The target is an HTH marR-type domain-containing protein from Neomicrococcus, possibly a single domain of it: MEVDYSVNPASASGPNDPSAYRPDPQAFALINALQKFTIASDHYAQLVGGNNKMMQRDMYALRAIMQGSLAGESLSPTDLAKAVNLSTPATTALIDRLVKSGHVTRRASETDRRRVVLEATPKAAEDGRRMFMPLAMSLMTVIDRYSPEQIALLTEFISEAVDAVHRSAEASKVEE

The starting design was a 69-residue minibinder: SSGIVRKNVKDPGDQFFLLELLIKYAKEKGNDEAAEKLEELKERFEENGFKMTDDMIDELEDLYDEARQ

Co-folded model of the target and the binder:
């Protein structure tokens, strides 16, 4: 992994001062570590998803459905389509897969019986725990080596990094 | 306590996962007292429709620290 010595981020101080173009090797090492973590996390998700015959999008949709069910605001198929950025037919196919696998049920809304809402089953919670608890346990053994202040700093940094990714993604969309 | 749980774990699904994680972790460390307290908190959380009261959040925050001991 090489540090890019030619890069001068927008936060660089003086554009006409050659000495201001000194990249911070620690910052580049951190960026590379984030990339490695992202790749490792994606590989883990693909592995556990495949072992349970679930596509990554199916797992994301299931998480959204579970969050809605536990919060008392169960999603409709239309809500889910928005959450996973899918067409109506693709969303229906996704829901049908999750129903067939025993992870989701459809039911009538309590506030409007003609409205269909999606509920996660106990199997969804059990499978989610089986798939991701081992990773969480492994991460806990790493996290336990750090002080509360260090954990708070790391949590804030990761949250800000996620926000930066979102902002970059929004800026990369084609504007009309 | 630090307020880390209150600040960062607001979603009921994440609260549920955290409870199960801490129970498992406390058992792995042999901290049966923390594990039992967490099991009791999880039951109350479930009985309250997966809705944390302020007292439950404070208890979870204290047990988060205890389970890691």
């Amino acid at each position: 992994m090489e540090v890019d010595y030619s890069v001068n981020p927008a936060s660089a101080s003086g554009p006409n001062d050659p000495s201001a173009y000194r990249p911070d090797p620690q910052a580049f090492a951190l960026i590379n570590a984030l990339q490695k973590f992202t790749i490792a996390s994606d590989h883990y998700a693909q592995l556990v998803g495949g072992n349970n015959k679930m596509m990554q999008r199916d797992m994301y949709a299931l998480r959204a459905i579970m969050q809605g069910s536990l919060a008392g605001e169960s999603l409709s198929p239309t809500d889910l389509a928005k959450a996973v950025n899918l067409s109506t037919p693709a969303t229906t196919a996704l829901i049908d897969r999750l129903v067939k696998s025993g992870h989701v049920t459809r039911r009538a809304s309590e506030t409007d019986r003609r409205r269909v809402v999606l509920e996660a089953t106990p199997k969804a919670a059990e499978d989610g725990r089986r798939m991701f608890m081992p990773l969480a346990m492994s991460l806990m053994t790493v996290i336990d080596r750090y002080s509360p202040e260090q954990i708070a700093l790391l949590t804030e940094f990761i949250s800000e990094a996620v926000d930066a990714v979102h902002r970059s993604a929004e800026a990369s969309k084609v504007e009309e | 306590s630090s307020g880390i749980v209150r600040k960062n774990v607001k979603d009921p699904g994440d609260q549920f996962f955290l409870l199960e994680l801490l129970i498992k972790y406390a058992k792995e460390k042999g901290n049966d007292e923390a594990a039992e307290k967490l099991e009791e908190l999880k039951e109350r959380f479930e009985e309250n429709g997966f809705k944390m009261t302020d007292d439950m959040i404070d208890e979870l925050e204290d047990l988060y620290d205890e389970a890691r001991q």

The site lay mostly on the target's helices. At its center was a greasy patch formed by Met133, Ala136, Met137 and Met140, flanked by the charged Arg129 and Asp144. The binder laid its second helix along this patch, covering it with Phe17, Leu21, Lys24 and Tyr25, while Arg68 reached in from the fourth helix. Another stretch of the target, carrying Arg63, Gln67 and Leu70, met the start of the binder's second helix and nearby loop residues.

Every effect on binding described here comes from a computed interface score rather than an experiment, and the structures are predictions too. Each mutant was built on and compared with the working design, meaning the best sequence up to that point.

E28Q/F50N left predicted binding essentially unchanged. On the binder's second helix, Gln28 rested against the target's Met137 just as the glutamate had, suggesting that this contact did not need a charge. In a binder loop, Phe50 had leaned on the target's Leu70, whereas Asn50 found no lasting partner. That hydrophobic contact seemed dispensable, but with nothing gained, the starting sequence remained the working design.

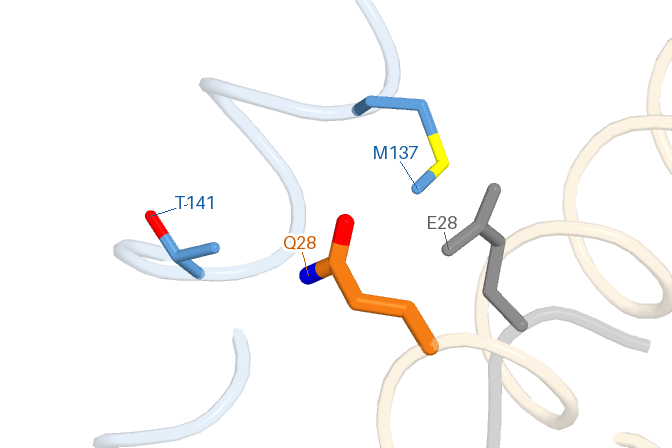
E28Q beside the target's Met137 and Thr141, with the old side chain in gray, the new one in orange and target residues in blue. Only one of the repeated predictions is pictured each time, with dashes for its possible hydrogen bonds; the text counts only contacts that most of the models share.

F50L/R68Q scored far below the working design and was dropped. The binder's Arg68 had lain against the target's Met140 and formed a salt bridge with Asp144. Glutamine is shorter and neutral, while leucine at position 50 offers the target's Leu70 less surface than phenylalanine. The mutant could not be placed reliably on the target. Since losing Phe50 had just been tolerated, position 68 was the likelier cause.

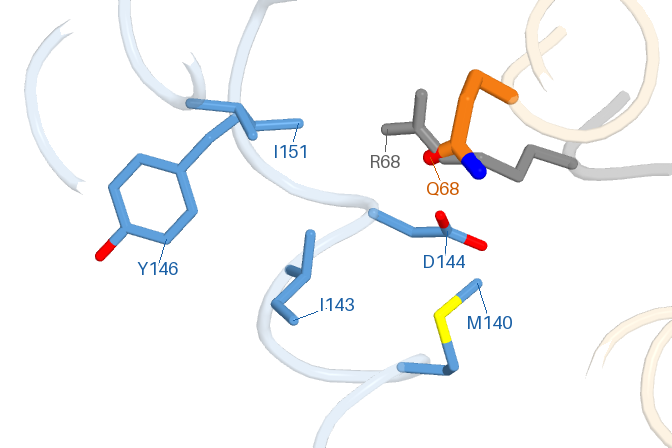
R68Q laid onto the earlier design's pose, near the target's Met140, Asp144 and Tyr146.

Y25M was predicted to weaken binding. On the binder's second helix, Tyr25 had done two jobs, packing against the target's Met137, Met140 and Asp144 and hydrogen bonding to that aspartate. Methionine keeps the greasy character but has neither a rigid ring nor a hydroxyl. Either loss could have mattered, and the modelled complex was too uncertain to say which.

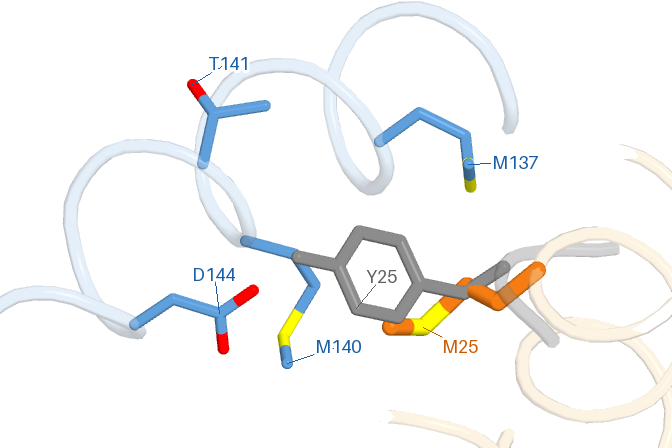
Y25M with the target's Met137, Met140, Thr141 and Asp144.

With Y25L/E28Y, predicted binding was much weaker. Leucine could not supply the hydrogen bond from the binder's Tyr25 to the target's Asp144, and a bulky ring now replaced Glu28, which had touched the target's Met137 one helical turn away. No dependable binding geometry emerged. An aromatic residue at position 28 apparently did not make up for the one removed, though the two effects could not be separated.

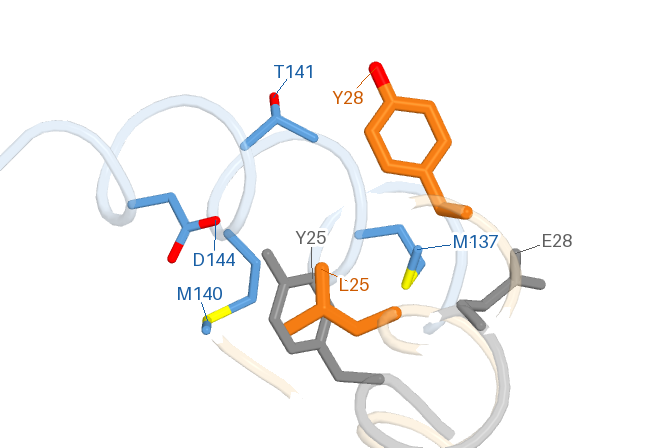
Y25L/E28Y near the target's Met137, Met140 and Asp144.

Y25I/E28S ranked lower than the working design. It too removed the binder's ring and hydroxyl from beside the target's methionines and Asp144, and its placement was uncertain. Isoleucine branches close to the backbone and serine is a relatively poor helix former, so the helix itself may also have suffered. The simplest reading, though, was that the tyrosine was missed again.

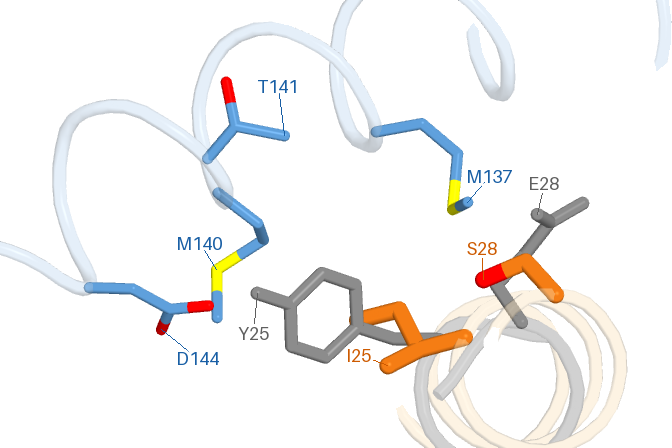
Y25I/E28S alongside the target's Met137, Met140 and Asp144.

F17Y sharply reduced predicted binding. The binder's Phe17, on the second helix, had nestled against the target's Met133 and Ala136, and tyrosine adds only a hydroxyl to that ring. In a snug nonpolar spot, however, a hydroxyl needs both room and a hydrogen bond partner to replace the water it sheds. It may have lacked one or both, although there was no trustworthy model in which to check.

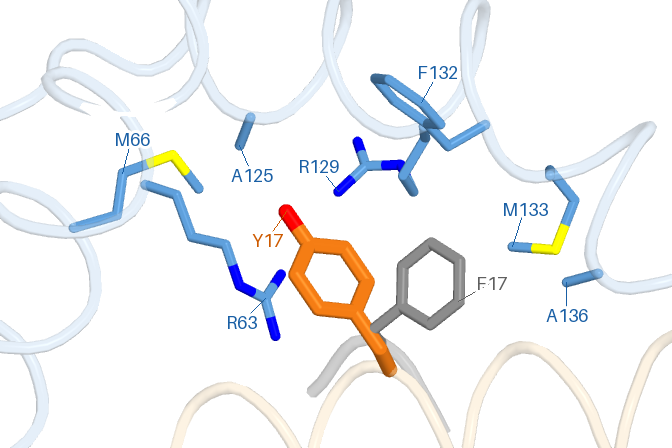
F17Y among target residues including Arg63, Met66, Phe132, Met133 and Ala136.

E20G/Y25F ranked far lower than the working design, and its position on the target was unresolved. Glycine removed the side chain with which the binder's Glu20 had paired with the target's Arg129, and it also tends to loosen a helix. Phenylalanine kept the ring at position 25 but lacked the hydroxyl that had bonded to the target's Asp144. With polar links removed at both ends of the greasy patch, the drop could not be assigned to either alone.

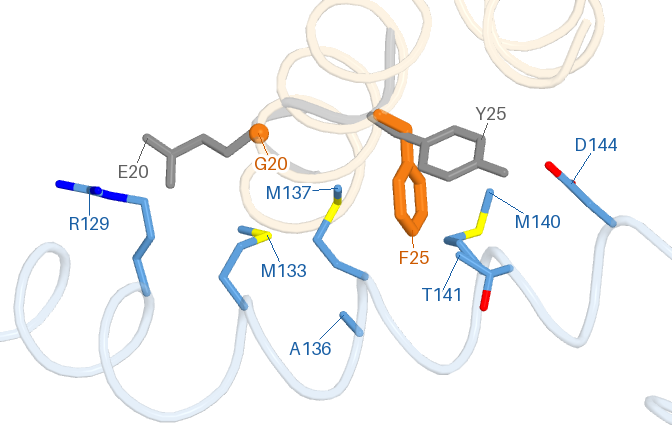
E20G/Y25F laid onto the earlier design's pose, with target residues including Arg129, Met137, Met140 and Asp144.

Predicted binding was weaker for F50N/R68F. Asparagine took away the binder ring that had touched the target's Leu70, a change tolerated earlier. Phenylalanine at position 68 could in principle suit the target's Met140, but its side chain offers Asp144 neither a charge nor a hydrogen bond. Suspicion therefore fell on losing the arginine, though the new contacts could not be read with confidence.

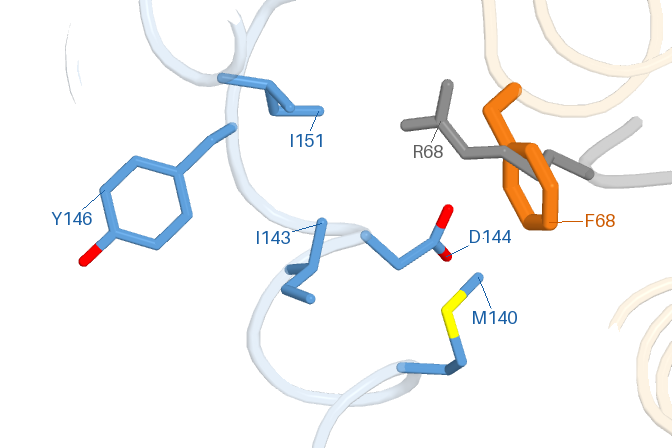
R68F near the target's Met140, Ile143, Asp144 and Tyr146.

L21F scored below the working design. The binder's Leu21 sat in the middle of the hydrophobic patch, touching the target's Met133, Ala136, Met137 and Met140. Phenylalanine is also nonpolar, but it is larger and flat, and the mutant had no well-defined docking position. This central spot probably depended on shape as well as greasiness.

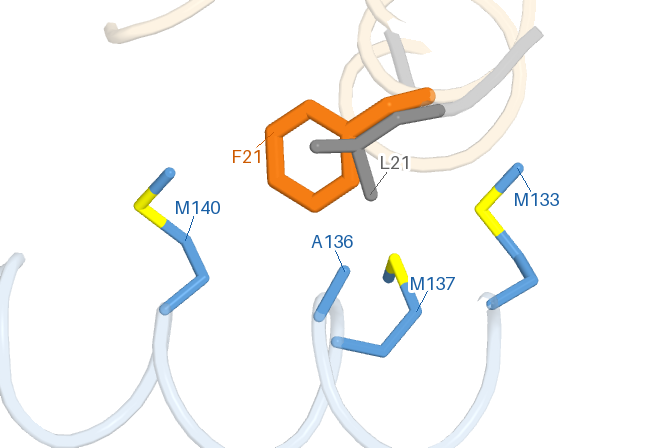
L21F with the target's Met133, Ala136, Met137 and Met140.

E28A made no appreciable difference to predicted binding and was not kept. Where the binder's Glu28 had rested on the target's Met137, the short alanine only grazed it. Most of a side chain had gone at little cost, suggesting that this contact at the edge of the patch contributed little.

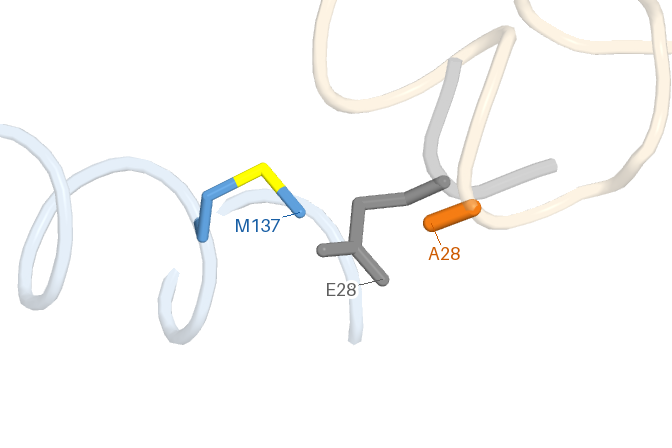
E28A next to the target's Met137.

R68F on its own was predicted to weaken binding greatly. This isolated the replacement of the binder's arginine, whose hydrocarbon stem and polar tip suited the neighboring Met140 and Asp144 of the target. A rigid, nonpolar ring presumably could not serve both, although no reliable complex was available to confirm it. The contacts do not explain why the same substitution cost less alongside F50N.

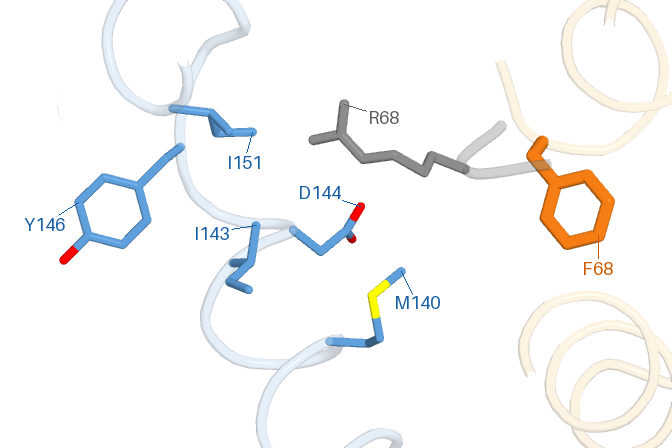
R68F with the target's Met140, Ile143, Asp144, Tyr146 and Ile151.

F50D/R68Y reduced predicted binding, and the starting sequence remained the working design. Aspartate put a charge on the binder loop that had touched the target's nonpolar Leu70. Tyrosine at position 68 can donate a hydrogen bond, but it lacks arginine's flexibility and positive charge near the target's Asp144. Either change could have hurt, and the arrangement of the chains was too doubtful to decide.

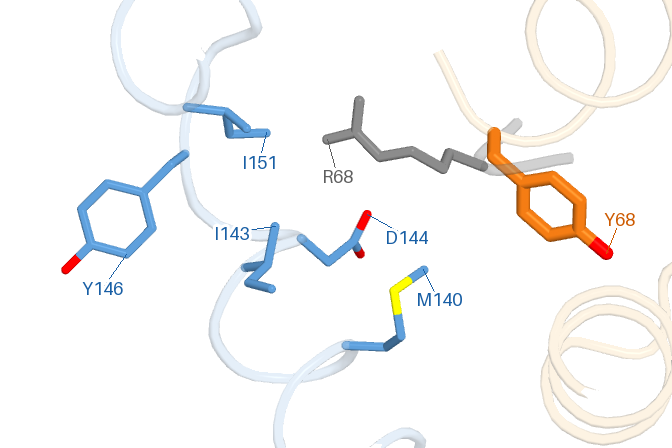
R68Y beside target residues including Met140, Asp144 and Tyr146.

L21Q/K24E ranked lower than the working design. The binder's Gln21 still touched the target's Met133 and Ala136 but no longer reached Met137 or Met140, while Glu24 kept lysine's contacts with Met133 and Met137. Nearby, the binder's Phe17 left Met133 and Ala136 for the target's Arg63 and Met66. The binder's Phe16 also picked up the target's Leu70, and binder Asp11 let go of target Gln67. A polar residue at the center may have disturbed the helix's seating, though the charge reversal at position 24 could share the blame.

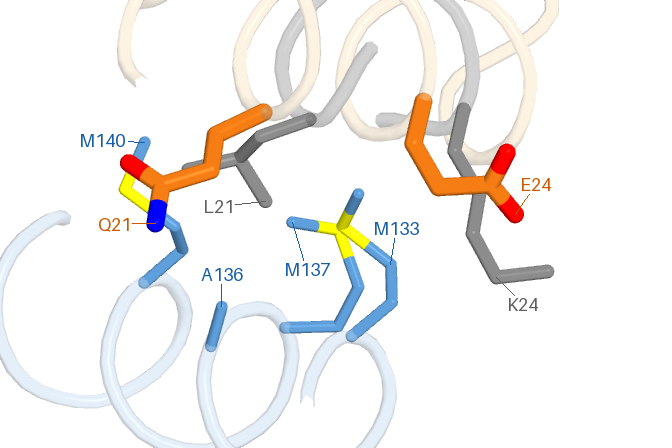
L21Q/K24E facing the target's Met133, Ala136, Met137 and Met140.

D11E improved predicted binding, and this mutant became the working design. In the loop before the binder's second helix, Glu11 lay against the target's Gln67, as the aspartate had. The difference appeared in its neighbors, since the binder's Asp14 and the backbone of Gly13 both gained hydrogen bonds to Gln67. Glutamate carries the same charge on a chain one carbon longer, which may have let this segment settle better around the glutamine's amide.

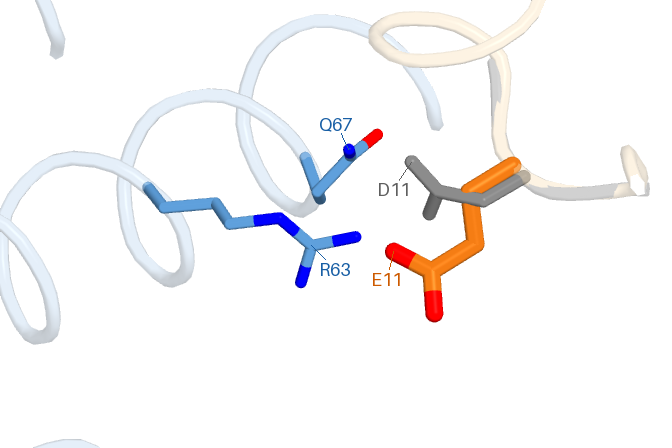
D11E near the target's Arg63 and Gln67.

G13L/F16K scored above the working design and was carried forward with D11E. Near the start of the binder's second helix, Leu13 kept the backbone hydrogen bond to the target's Gln67 and added packing against Arg63, Met66, Gln67 and Leu70. The binder's Phe16 had only brushed the target's Arg129, whereas Lys16 lay against Leu70. Meanwhile the binder's Asp14 lost its hydrogen bond to Gln67. Leucine plausibly filled space that glycine had left empty, and it favors a helix more, but neither substitution was tried alone.

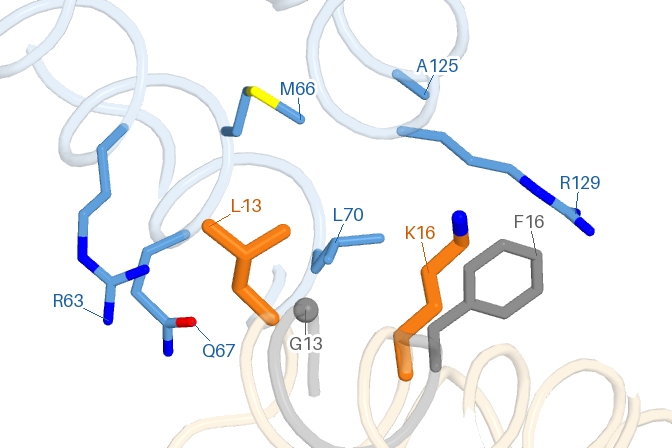
G13L/F16K with target residues including Arg63, Met66, Gln67, Leu70 and Arg129.

N8F/I57A was predicted to strengthen binding, and both substitutions joined the working design. On the binder's first helix, Asn8 had touched only the target's Thr155, while Phe8 spread across Thr155, Glu156 and Ser159. Position 57, on the fourth helix, had no persistent target contact before or after. Elsewhere, the binder's Ile4 gained contact with the target's Thr155, and binder Tyr64 with target Met140. The binder's Arg68 traded its salt bridge with the target's Asp144 for a hydrogen bond to that residue's backbone. A broad ring covering the carbon atoms of polar side chains is an appealing explanation, but I57A may have helped by changing how the binder's helices fitted together.

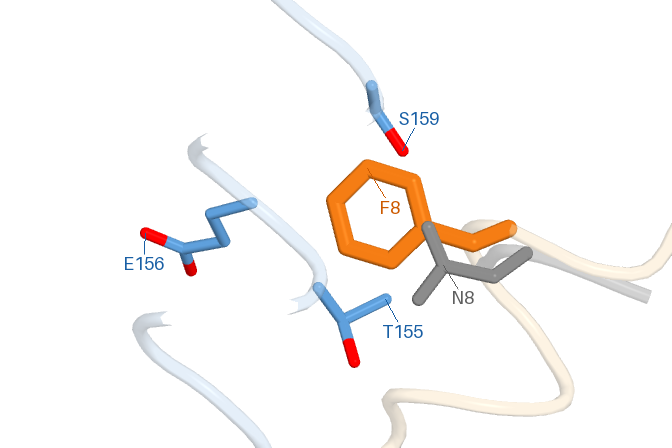
N8F beside the target's Thr155, Glu156 and Ser159.

K7R/E28M scored about level with the working design and was not adopted. On the binder's first helix, Lys7 had scarcely reached the target's Glu156, while Arg7 formed a salt bridge with it. The binder's Met28 simply took over glutamate's contact with the target's Met137. Salt bridges near solvent often yield little because both partners must give up water, which may be why this one came with no clear gain.

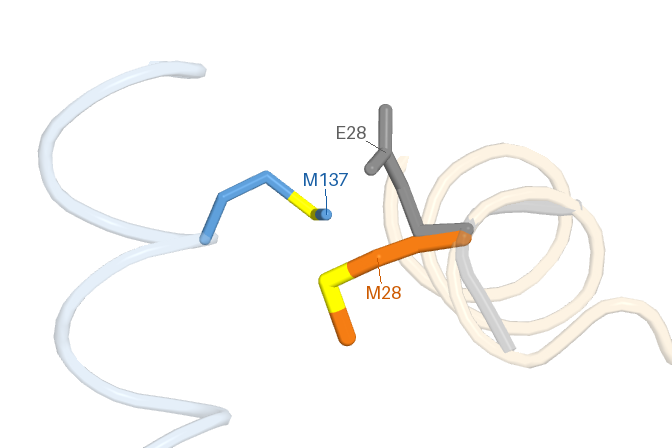
E28M alongside the target's Met137.

The best design overall carried N8F/D11E/G13L/F16K/I57A, ranked far higher than the start and had a confidently predicted interface. Its sequence was: SSGIVRKFVKEPLDQKFLLELLIKYAKEKGNDEAAEKLEELKERFEENGFKMTDDMADELEDLYDEARQ

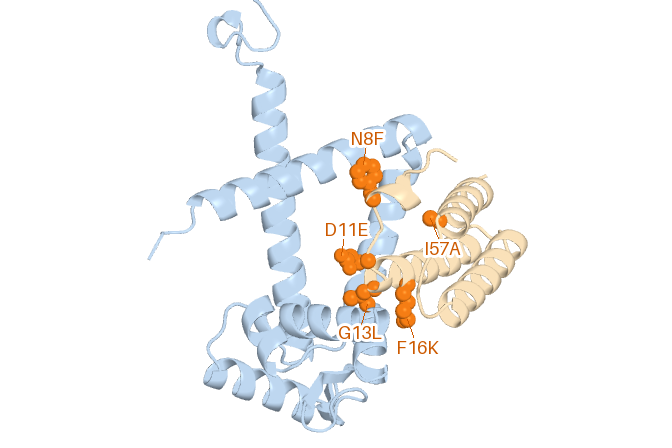
The whole final complex, with the target in pale blue, the binder in pale orange and the side chains that differ from the start as orange spheres.

For this target, the predictions favored a binder helix lying along the methionine-rich patch, with phenylalanine at position 17, leucine at 21 and tyrosine at 25, where the ring met the methionines and the hydroxyl could reach the target's Asp144. Around that core, the binder's acidic Asp14 and Glu20 paired with the target's Arg63 and Arg129, though neither was tested alone. Arginine was preferred at binder position 68. It ended up hydrogen bonded to the backbone of the target's Asp144 and Tyr146, so its reach and hydrogen bond donors may matter more than a particular salt bridge.

The predicted gains came from building outward from this core. Glutamate at binder position 11 helped on its own, beside the target's Gln67. The binder's Leu13 and Lys16 helped as a pair, covering the target from Arg63 to Leu70, as did its Phe8 and Ala57, with the ring lying over the target's Thr155 to Ser159. Binder position 28 accepted glutamine, alanine or methionine without evident benefit, and Phe50 appeared dispensable. The predictions argued against adding a hydroxyl at position 17, putting a larger ring or probably a polar side chain at 21, replacing the tyrosine at 25, or exchanging the arginine at 68 for an aromatic or shorter neutral residue.